Scientist: The target is a STAS domain-containing protein from Amycolatopsis: MSSREAAVQDTSIPTGPGLRIADLTGTSGIRVVGVIDPSTRSIWEQRLDVLVGAGGGTIDLSRLAFADVRGVSALVDAAHRVRPPRSLTVRHAPESVRKVLRLFWAEEYMNLLNEGMRPR

The starting binder is a nanobody, numbered sequentially: EVQLVESGGGLVQPGRSLTLSCAASGFAVSGALMTWYRQAPGKQRELVAFIVGSSIYYADSVKGRFTISRDNAKNSIYLQMNSLRPEDTALYYCAAADFSVDDLEDVEEYWGQGTQVTVSS

Here is the predicted structure of the unmutated complex.
Amino acid sequence: MSSREAAVQDTSIPTGPGLRIADLTGTSGIRVVGVIDPSTRSIWEQRLDVLVGAGGGTIDLSRLAFADVRGVSALVDAAHRVRPPRSLTVRHAPESVRKVLRLFWAEEYMNLLNEGMRPR
Amino acid sequence: EVQLVESGGGLVQPGRSLTLSCAASGFAVSGALMTWYRQAPGKQRELVAFIVGSSIYYADSVKGRFTISRDNAKNSIYLQMNSLRPEDTALYYCAAADFSVDDLEDVEEYWGQGTQVTVSS
């Protein structure tokens, strides 16, 4: 019966982040929510570095609304830094990510999206 | 409980302006991806604009004419629609994905019932 002691949100609280990332439950990887653009670039790149250091895993993009070219480039660079036999795999990539991969990183399009689960 | 209530639609002549509002309850718009969609009869629903954090995006068909904004104190978002054209006629929906939740696997998308915008002479 302590739900009344929950923190009260002040309506003057400033804008929250445009991107949140959390670990997946039960497997190695991350779930990415929001947008990847210049305002969230540091969050994205820092978390990719952590995932690479952990040896790779799955990146779930089912709640990613948009990624710019720089954000997709960072993903490609991270994928190249994971040492075989480990890898990065991407699930549920939105069209913004898929379009950029098809246009500029066609080989990685096949490898990133096909190394594990089919994209949605 | 989450609710999204759109308002501000109506019948207007081409070239005129409207402002749509979406009042949210049950979550904070400041921690959510907030989106305007529209659907014209016989067409697929299309994204119009979204706002999340400090980021704003527009569909090419509305860029320069429409402006999305957010008021955290009123827990609302708006769509200012200028230079309206007949092809802007549609049912406009507010949608939200609240990712201030503890577990991001619990993020769900919520929808309002929509407000009709009709642009005709």
């Amino acid at each position: 019966m302590s739900s009344r002691e929950a923190a009260v949100q002040d309506t003057s609280i400033p804008t929250g982040p445009g991107l949140r990332i959390a670990d997946l439950t039960g497997t190695s990887g991350i779930r990415v929510v929001g947008v990847i653009d210049p305002s969230t670039r540091s969050i994205w790149e820092q978390r990719l570095d952590v995932l690479v250091g952990a040896g790779g895993g799955t990146i779930d993009l089912s709640r990613l609304a948009f990624a710019d070219v720089r954000g997709v480039s960072a993903l490609v660079d991270a994928a190249h830094r994971v040492r075989p036999p480990r890898s990065l795999t991407v699930r549920h990539a939105p069209e913004s990510v898929r379009k950029v991969l098809r246009l500029f990183w066609a080989e990685e399009y096949m490898n990133l999206l096909n190394e594990g689960m089919r994209p949605r | 409980e989450v609710q999204l209530v759109e308002s501000g639609g109506g019948l207007v002549q081409p070239g005129r302006s409207l402002t749509l509002s979406c009042a949210a309850s049950g979550f904070a718009v400041s921690g959510a991806l907030m989106t305007w969609y529209r659907q014209a009869p016989g067409k697929q629903r299309e994204l119009v604009a979204f706002i999340v954090g400090s980021s704003i995006y527009y569909a090419d068909s509305v860029k320069g004419r429409f402006t999305i904004s957010r008021d955290n104190a009123k827990n609302s978002i708006y769509l200012q629609m200028n230079s309206l054209r007949p092809e802007d006629t549609a049912l406009y929906y507010c949608a939200a994905a609240d990712f201030s939740v503890d577990d991001l696997e619990d993020v769900e998308e919520y929808w309002g019932q929509g407000t009709q915008v009709t642009v005709s002479s």

Colleague: All structures and binding outcomes here are computed, not measured.

Scientist: What does F99M, in CDR3, do to binding?

Colleague: The start has no reliable pose, so Phe99's contacts are unknown. Predicted binding becomes far stronger, making this mutant the parent. Met99 rests against target Leu19, Arg20, Val33 and Gly34, with a backbone hydrogen bond to Arg20. Its flexible chain probably fits where a rigid ring cannot.

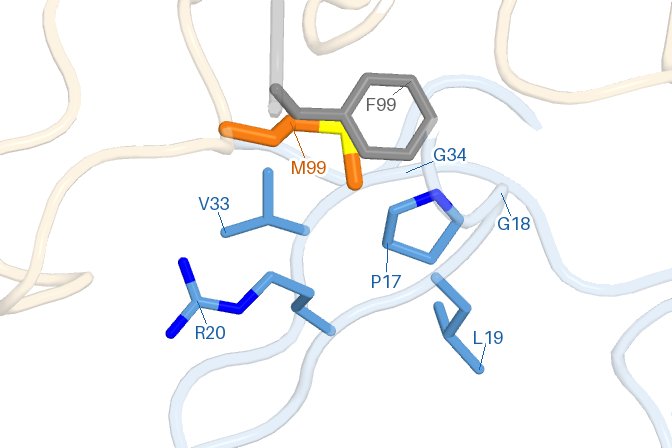
F99M, with the old side chain gray, the new orange, and target residues including Leu19, Arg20 and Val33 blue. Throughout, dashed lines are the polar contacts of just the one model drawn; the discussion ignores those that don't recur across predictions.

Scientist: Glu105 in CDR3 hydrogen-bonds to target Thr25's side chain and backbone. Is E105D an upgrade?

Colleague: No, it's a predicted sideways move, so the parent stays. Asp105 trades the bond to Thr25's backbone for a salt bridge with target Arg31, while binder Leu104 loses its backbone bond to Arg31. These changes may cancel.

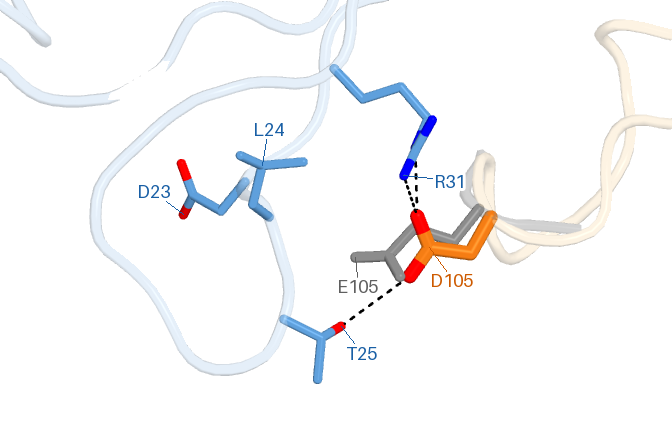
E105D beside target Thr25 and Arg31.

Scientist: Gly53 in CDR2 grazes the target from Thr15 to Gly18. Does G53N outperform the parent?

Colleague: No, it's predicted to underperform badly, with no dependable pose. Asparagine may be too bulky so close to that stretch.

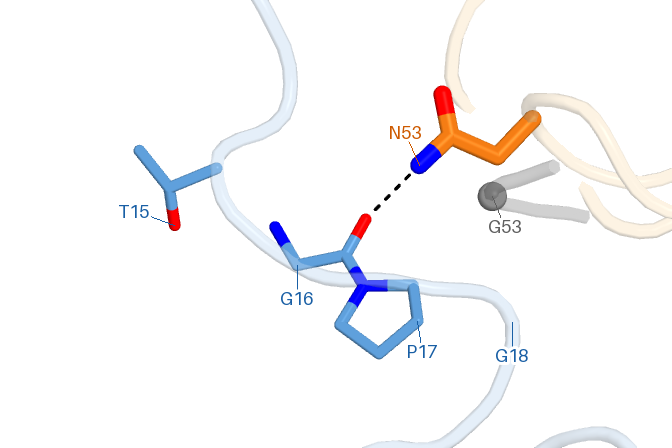
G53N beside target Thr15 through Gly18.

Scientist: Met99 sits among target Leu19, Arg20, Val33 and Gly34. Would M99V lose grip?

Colleague: Yes, its modelled grip loosens sharply, and no convincing pose emerges. Valine is hydrophobic too, but probably too short and branched to fill this site.

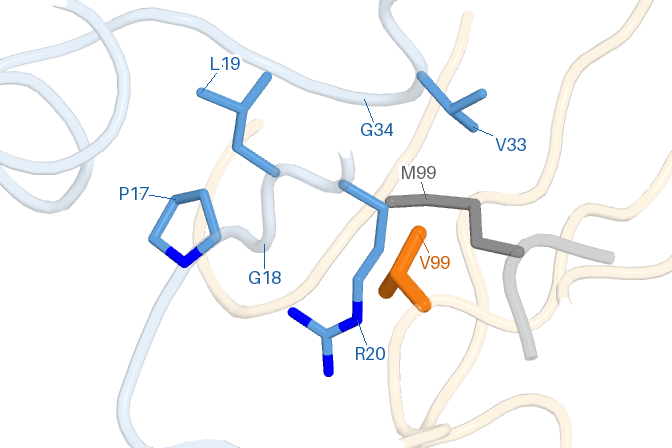
M99V among target Leu19, Arg20 and Val33.

Scientist: Val107 in CDR3 lies against target Val33 and Arg63. What consequence does V107Y have?

Colleague: Predicted binding becomes far weaker. There is no trustworthy pose to inspect, but the large ring may not fit valine's space.

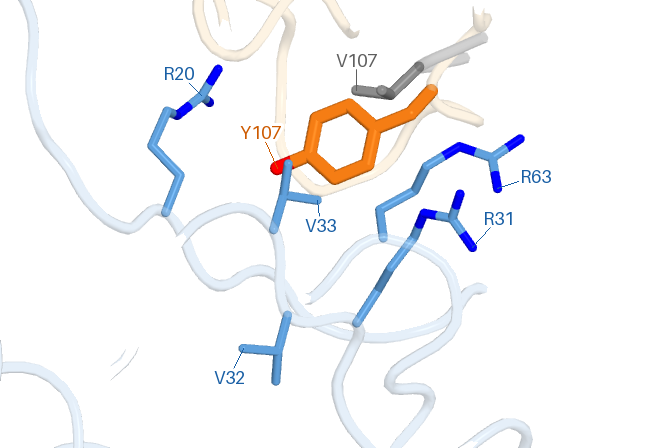
V107Y laid onto the parent's pose, near target Val33 and Arg63.

Scientist: Ala97 in CDR3 has no consistent target contact. Is A97I an upgrade?

Colleague: Yes, it's a predicted upgrade and becomes the parent. Ile97 reaches target Arg63, plausibly filling a gap, and the pose shifts. Binder Leu33 moves from target Ala65 to Gly34 and Val35, and binder Met99 adds target Gly18. Binder Phe50 leaves target Ala65, and binder Ser30 loses its backbone bond to target Gly16.

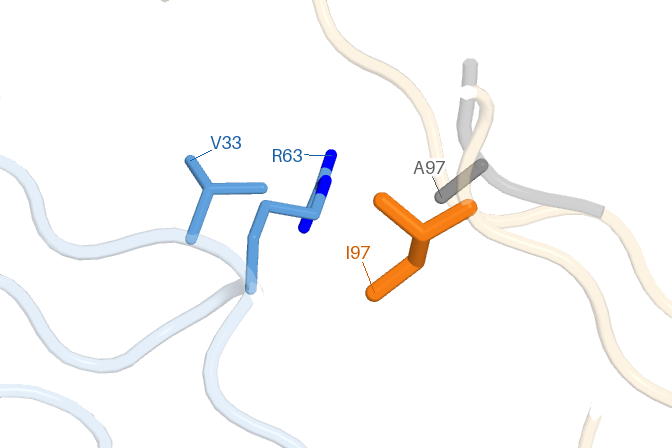
A97I beside target Val33 and Arg63.

Scientist: Ser54 in CDR2 also lacks a regular partner. Does S54G outperform the parent?

Colleague: No, they're predicted to perform alike, so serine stays. The pose shifts, Gly54 brushes target Thr15, and binder Glu109 stops packing against target Arg63. Serine's side chain apparently contributes little.

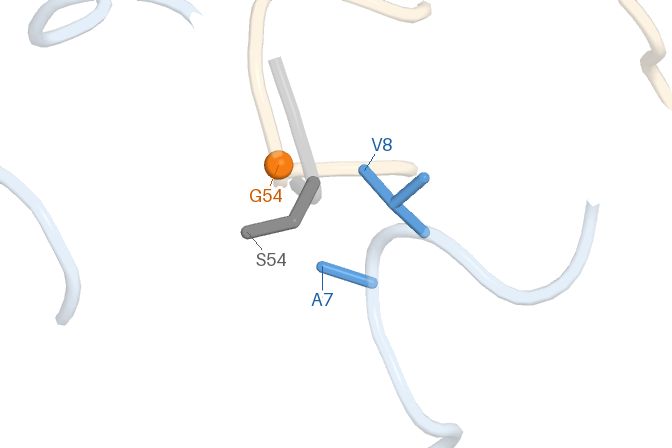
S54G with target Ala7 and Val8.

Scientist: Tyr57 in CDR2 leans on target Phe66. Would Y57G loosen the grip?

Colleague: No, the expected grip is about the same, and the parent stays. Gly57 loses that contact, and the shifted binder sheds contacts from its Leu33, Asp102 and Glu108. New ones may compensate: binder Leu47 and Val52 meet target Ala65 and Val35 respectively, and binder Ser55 hydrogen-bonds to target Asp37.

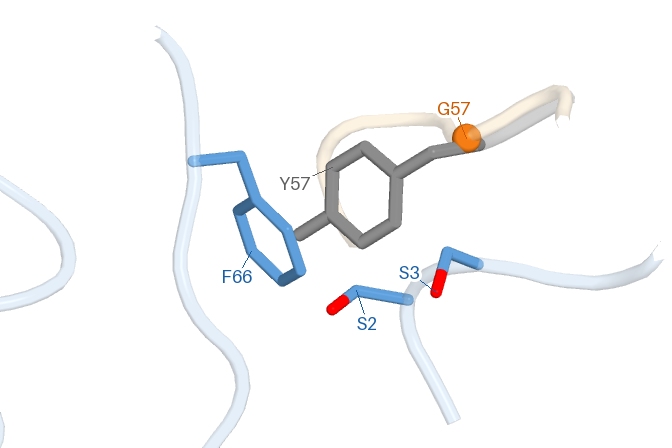
Y57G beside target Phe66.

Scientist: Met99 now touches target Gly18, Leu19, Arg20, Val33 and Gly34. How does M99Q affect binding?

Colleague: Computed binding becomes far weaker. Gln99 keeps the backbone bond to Arg20 and hydrogen-bonds to Gly18's backbone, but packs only against Val33. Although similar in length, a polar side chain apparently cannot replace methionine's hydrophobic packing.

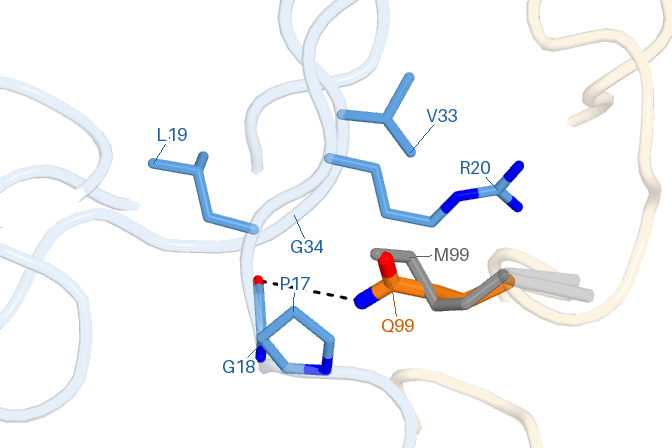
M99Q among target Gly18, Arg20 and Val33.

Scientist: Glu108 in CDR3 forms a salt bridge with target Arg63. Is E108Y an upgrade?

Colleague: No, it's a predicted downgrade. In a shifted pose, Tyr108 only skims Arg63, and binder Glu109 loses its packing there. Losing the charge pair probably outweighs a new hydrogen bond from binder Ser55 to target Asp37.

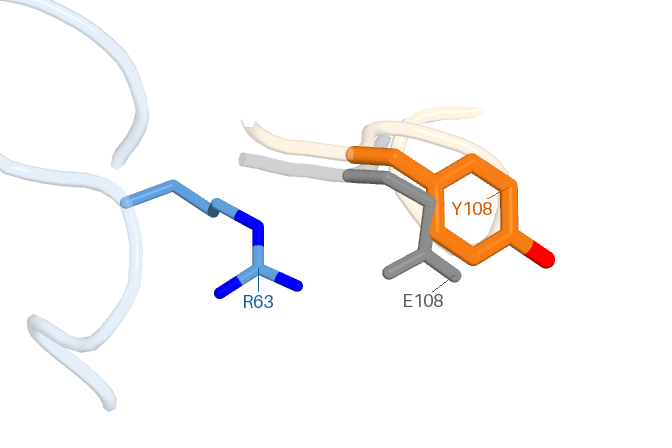
E108Y beside target Arg63.

Scientist: Phe50 in CDR2 presses against target Val35 and Phe66. Does F50Y outperform the parent?

Colleague: Yes, it's predicted to outperform, and becomes the parent. Tyr50 keeps both contacts and hydrogen-bonds to target Asp37. The added hydroxyl likely explains the gain, though the pose shifts and binder Glu109 stops packing against target Arg63.

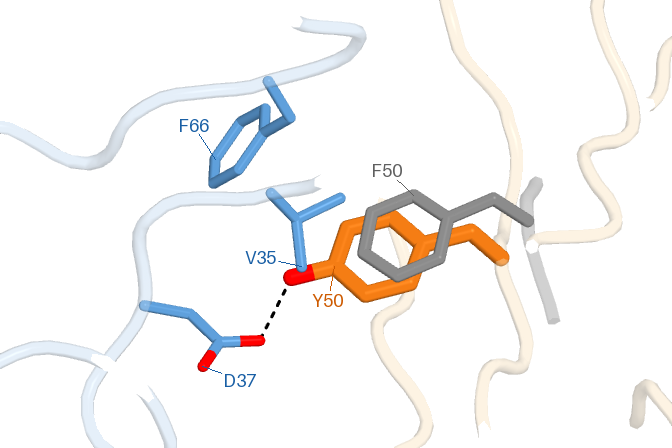
F50Y among target Val35, Asp37 and Phe66.

Scientist: Glu109 in CDR3 now just grazes target Arg63. Would E109R lose grip?

Colleague: Yes, its modelled grip loosens. Arg109 gains hydrogen bonds to the backbone of target Ser62 and Leu64, so the contacts don't explain the loss. Repulsion from positively charged Arg63 is one possibility.

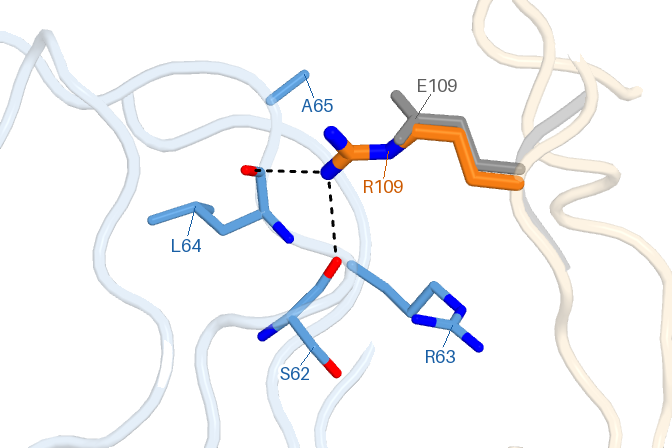
E109R beside target Ser62, Arg63 and Leu64.

Scientist: Gly53 has no lasting target contact in this parent. What does G53A do?

Colleague: Predicted binding is essentially unchanged, so glycine stays. Ala53 finds no partner either. A methyl may fit where asparagine doesn't, although those mutants have different parents.

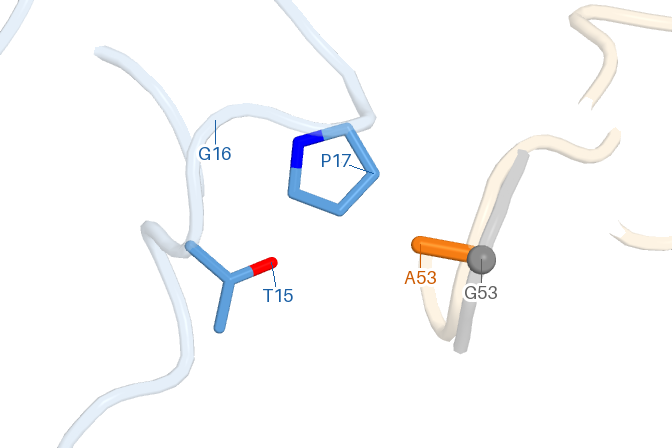
G53A near target Thr15, Gly16 and Pro17.

Scientist: Binder Glu105 still hydrogen-bonds to target Thr25. Is E105D an upgrade on this parent?

Colleague: No, it's again a predicted sideways move, and isn't kept. Asp105 only brushes target Thr25 and Arg31, and binder Val107 loses its backbone bond to Arg31. The Thr25 bonds therefore seem dispensable.

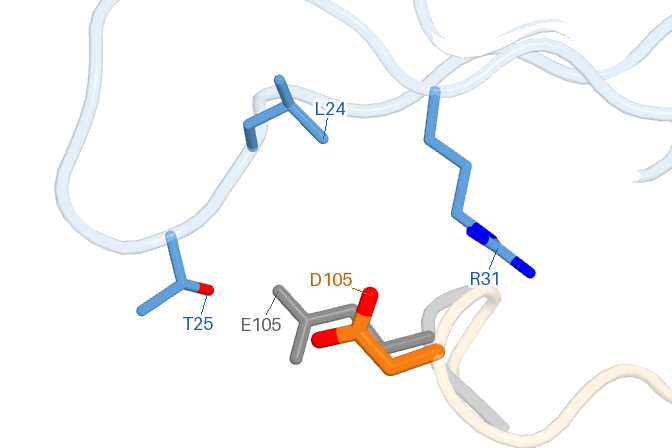
E105D near target Leu24, Thr25 and Arg31.

Scientist: Ser30 in CDR1 has no stable target contact. Does the S30T substitution outperform the parent?

Colleague: No, they perform alike in the predictions, and the parent stays. Thr30 doesn't engage the target either, which probably makes its extra methyl irrelevant.

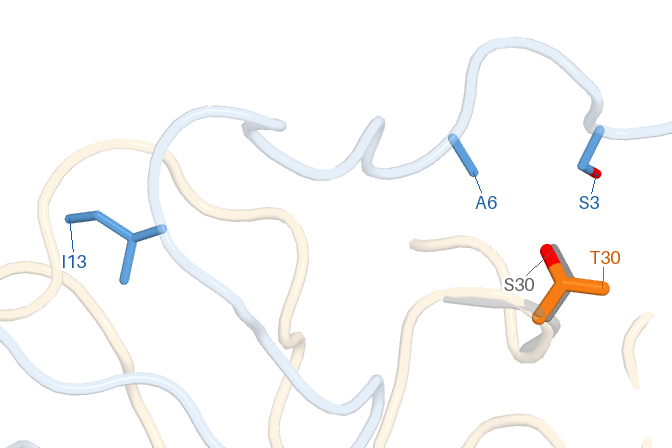
S30T with target Ser3, Ala6 and Ile13.

Scientist: Which design ranks best overall?

Colleague: F50Y/A97I/F99M, with a confidently modelled interface and far stronger predicted binding than the start: EVQLVESGGGLVQPGRSLTLSCAASGFAVSGALMTWYRQAPGKQRELVAYIVGSSIYYADSVKGRFTISRDNAKNSIYLQMNSLRPEDTALYYCAAIDMSVDDLEDVEEYWGQGTQVTVSS

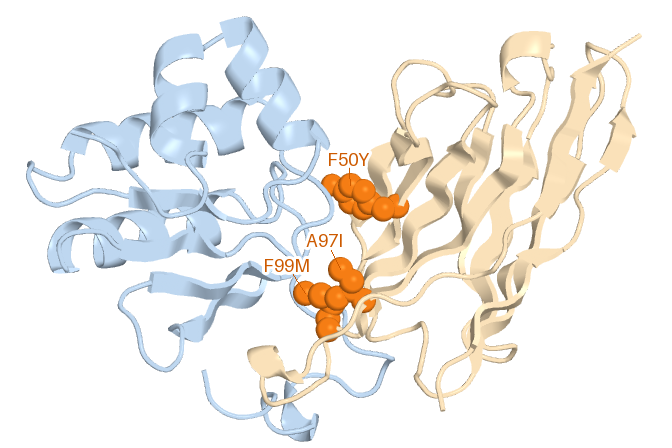
The final complex, target pale blue and binder pale orange, with the F50Y/A97I/F99M side chains as orange spheres.

Scientist: What does this target want from a binder?

Colleague: The predictions favor an interface led by CDR3. Position 99 calls for a long, flexible hydrophobic side chain, methionine, against target Leu19, Arg20 and Val33. Around target Arg63, they favor isoleucine at binder position 97, compact valine at 107 and negatively charged glutamate at 108. Binder Val101, Asp102 and Leu104 add backbone hydrogen bonds to the target's strands, though no mutant tests them.

In CDR2, they favor tyrosine at 50, which combines ring packing with a hydrogen bond to target Asp37. Binder positions 30, 54, 57 and 105 tolerate the substitutions tried. The predictions argue against phenylalanine, valine or glutamine at 99, asparagine at 53, tyrosine at 107 or 108, and arginine at 109.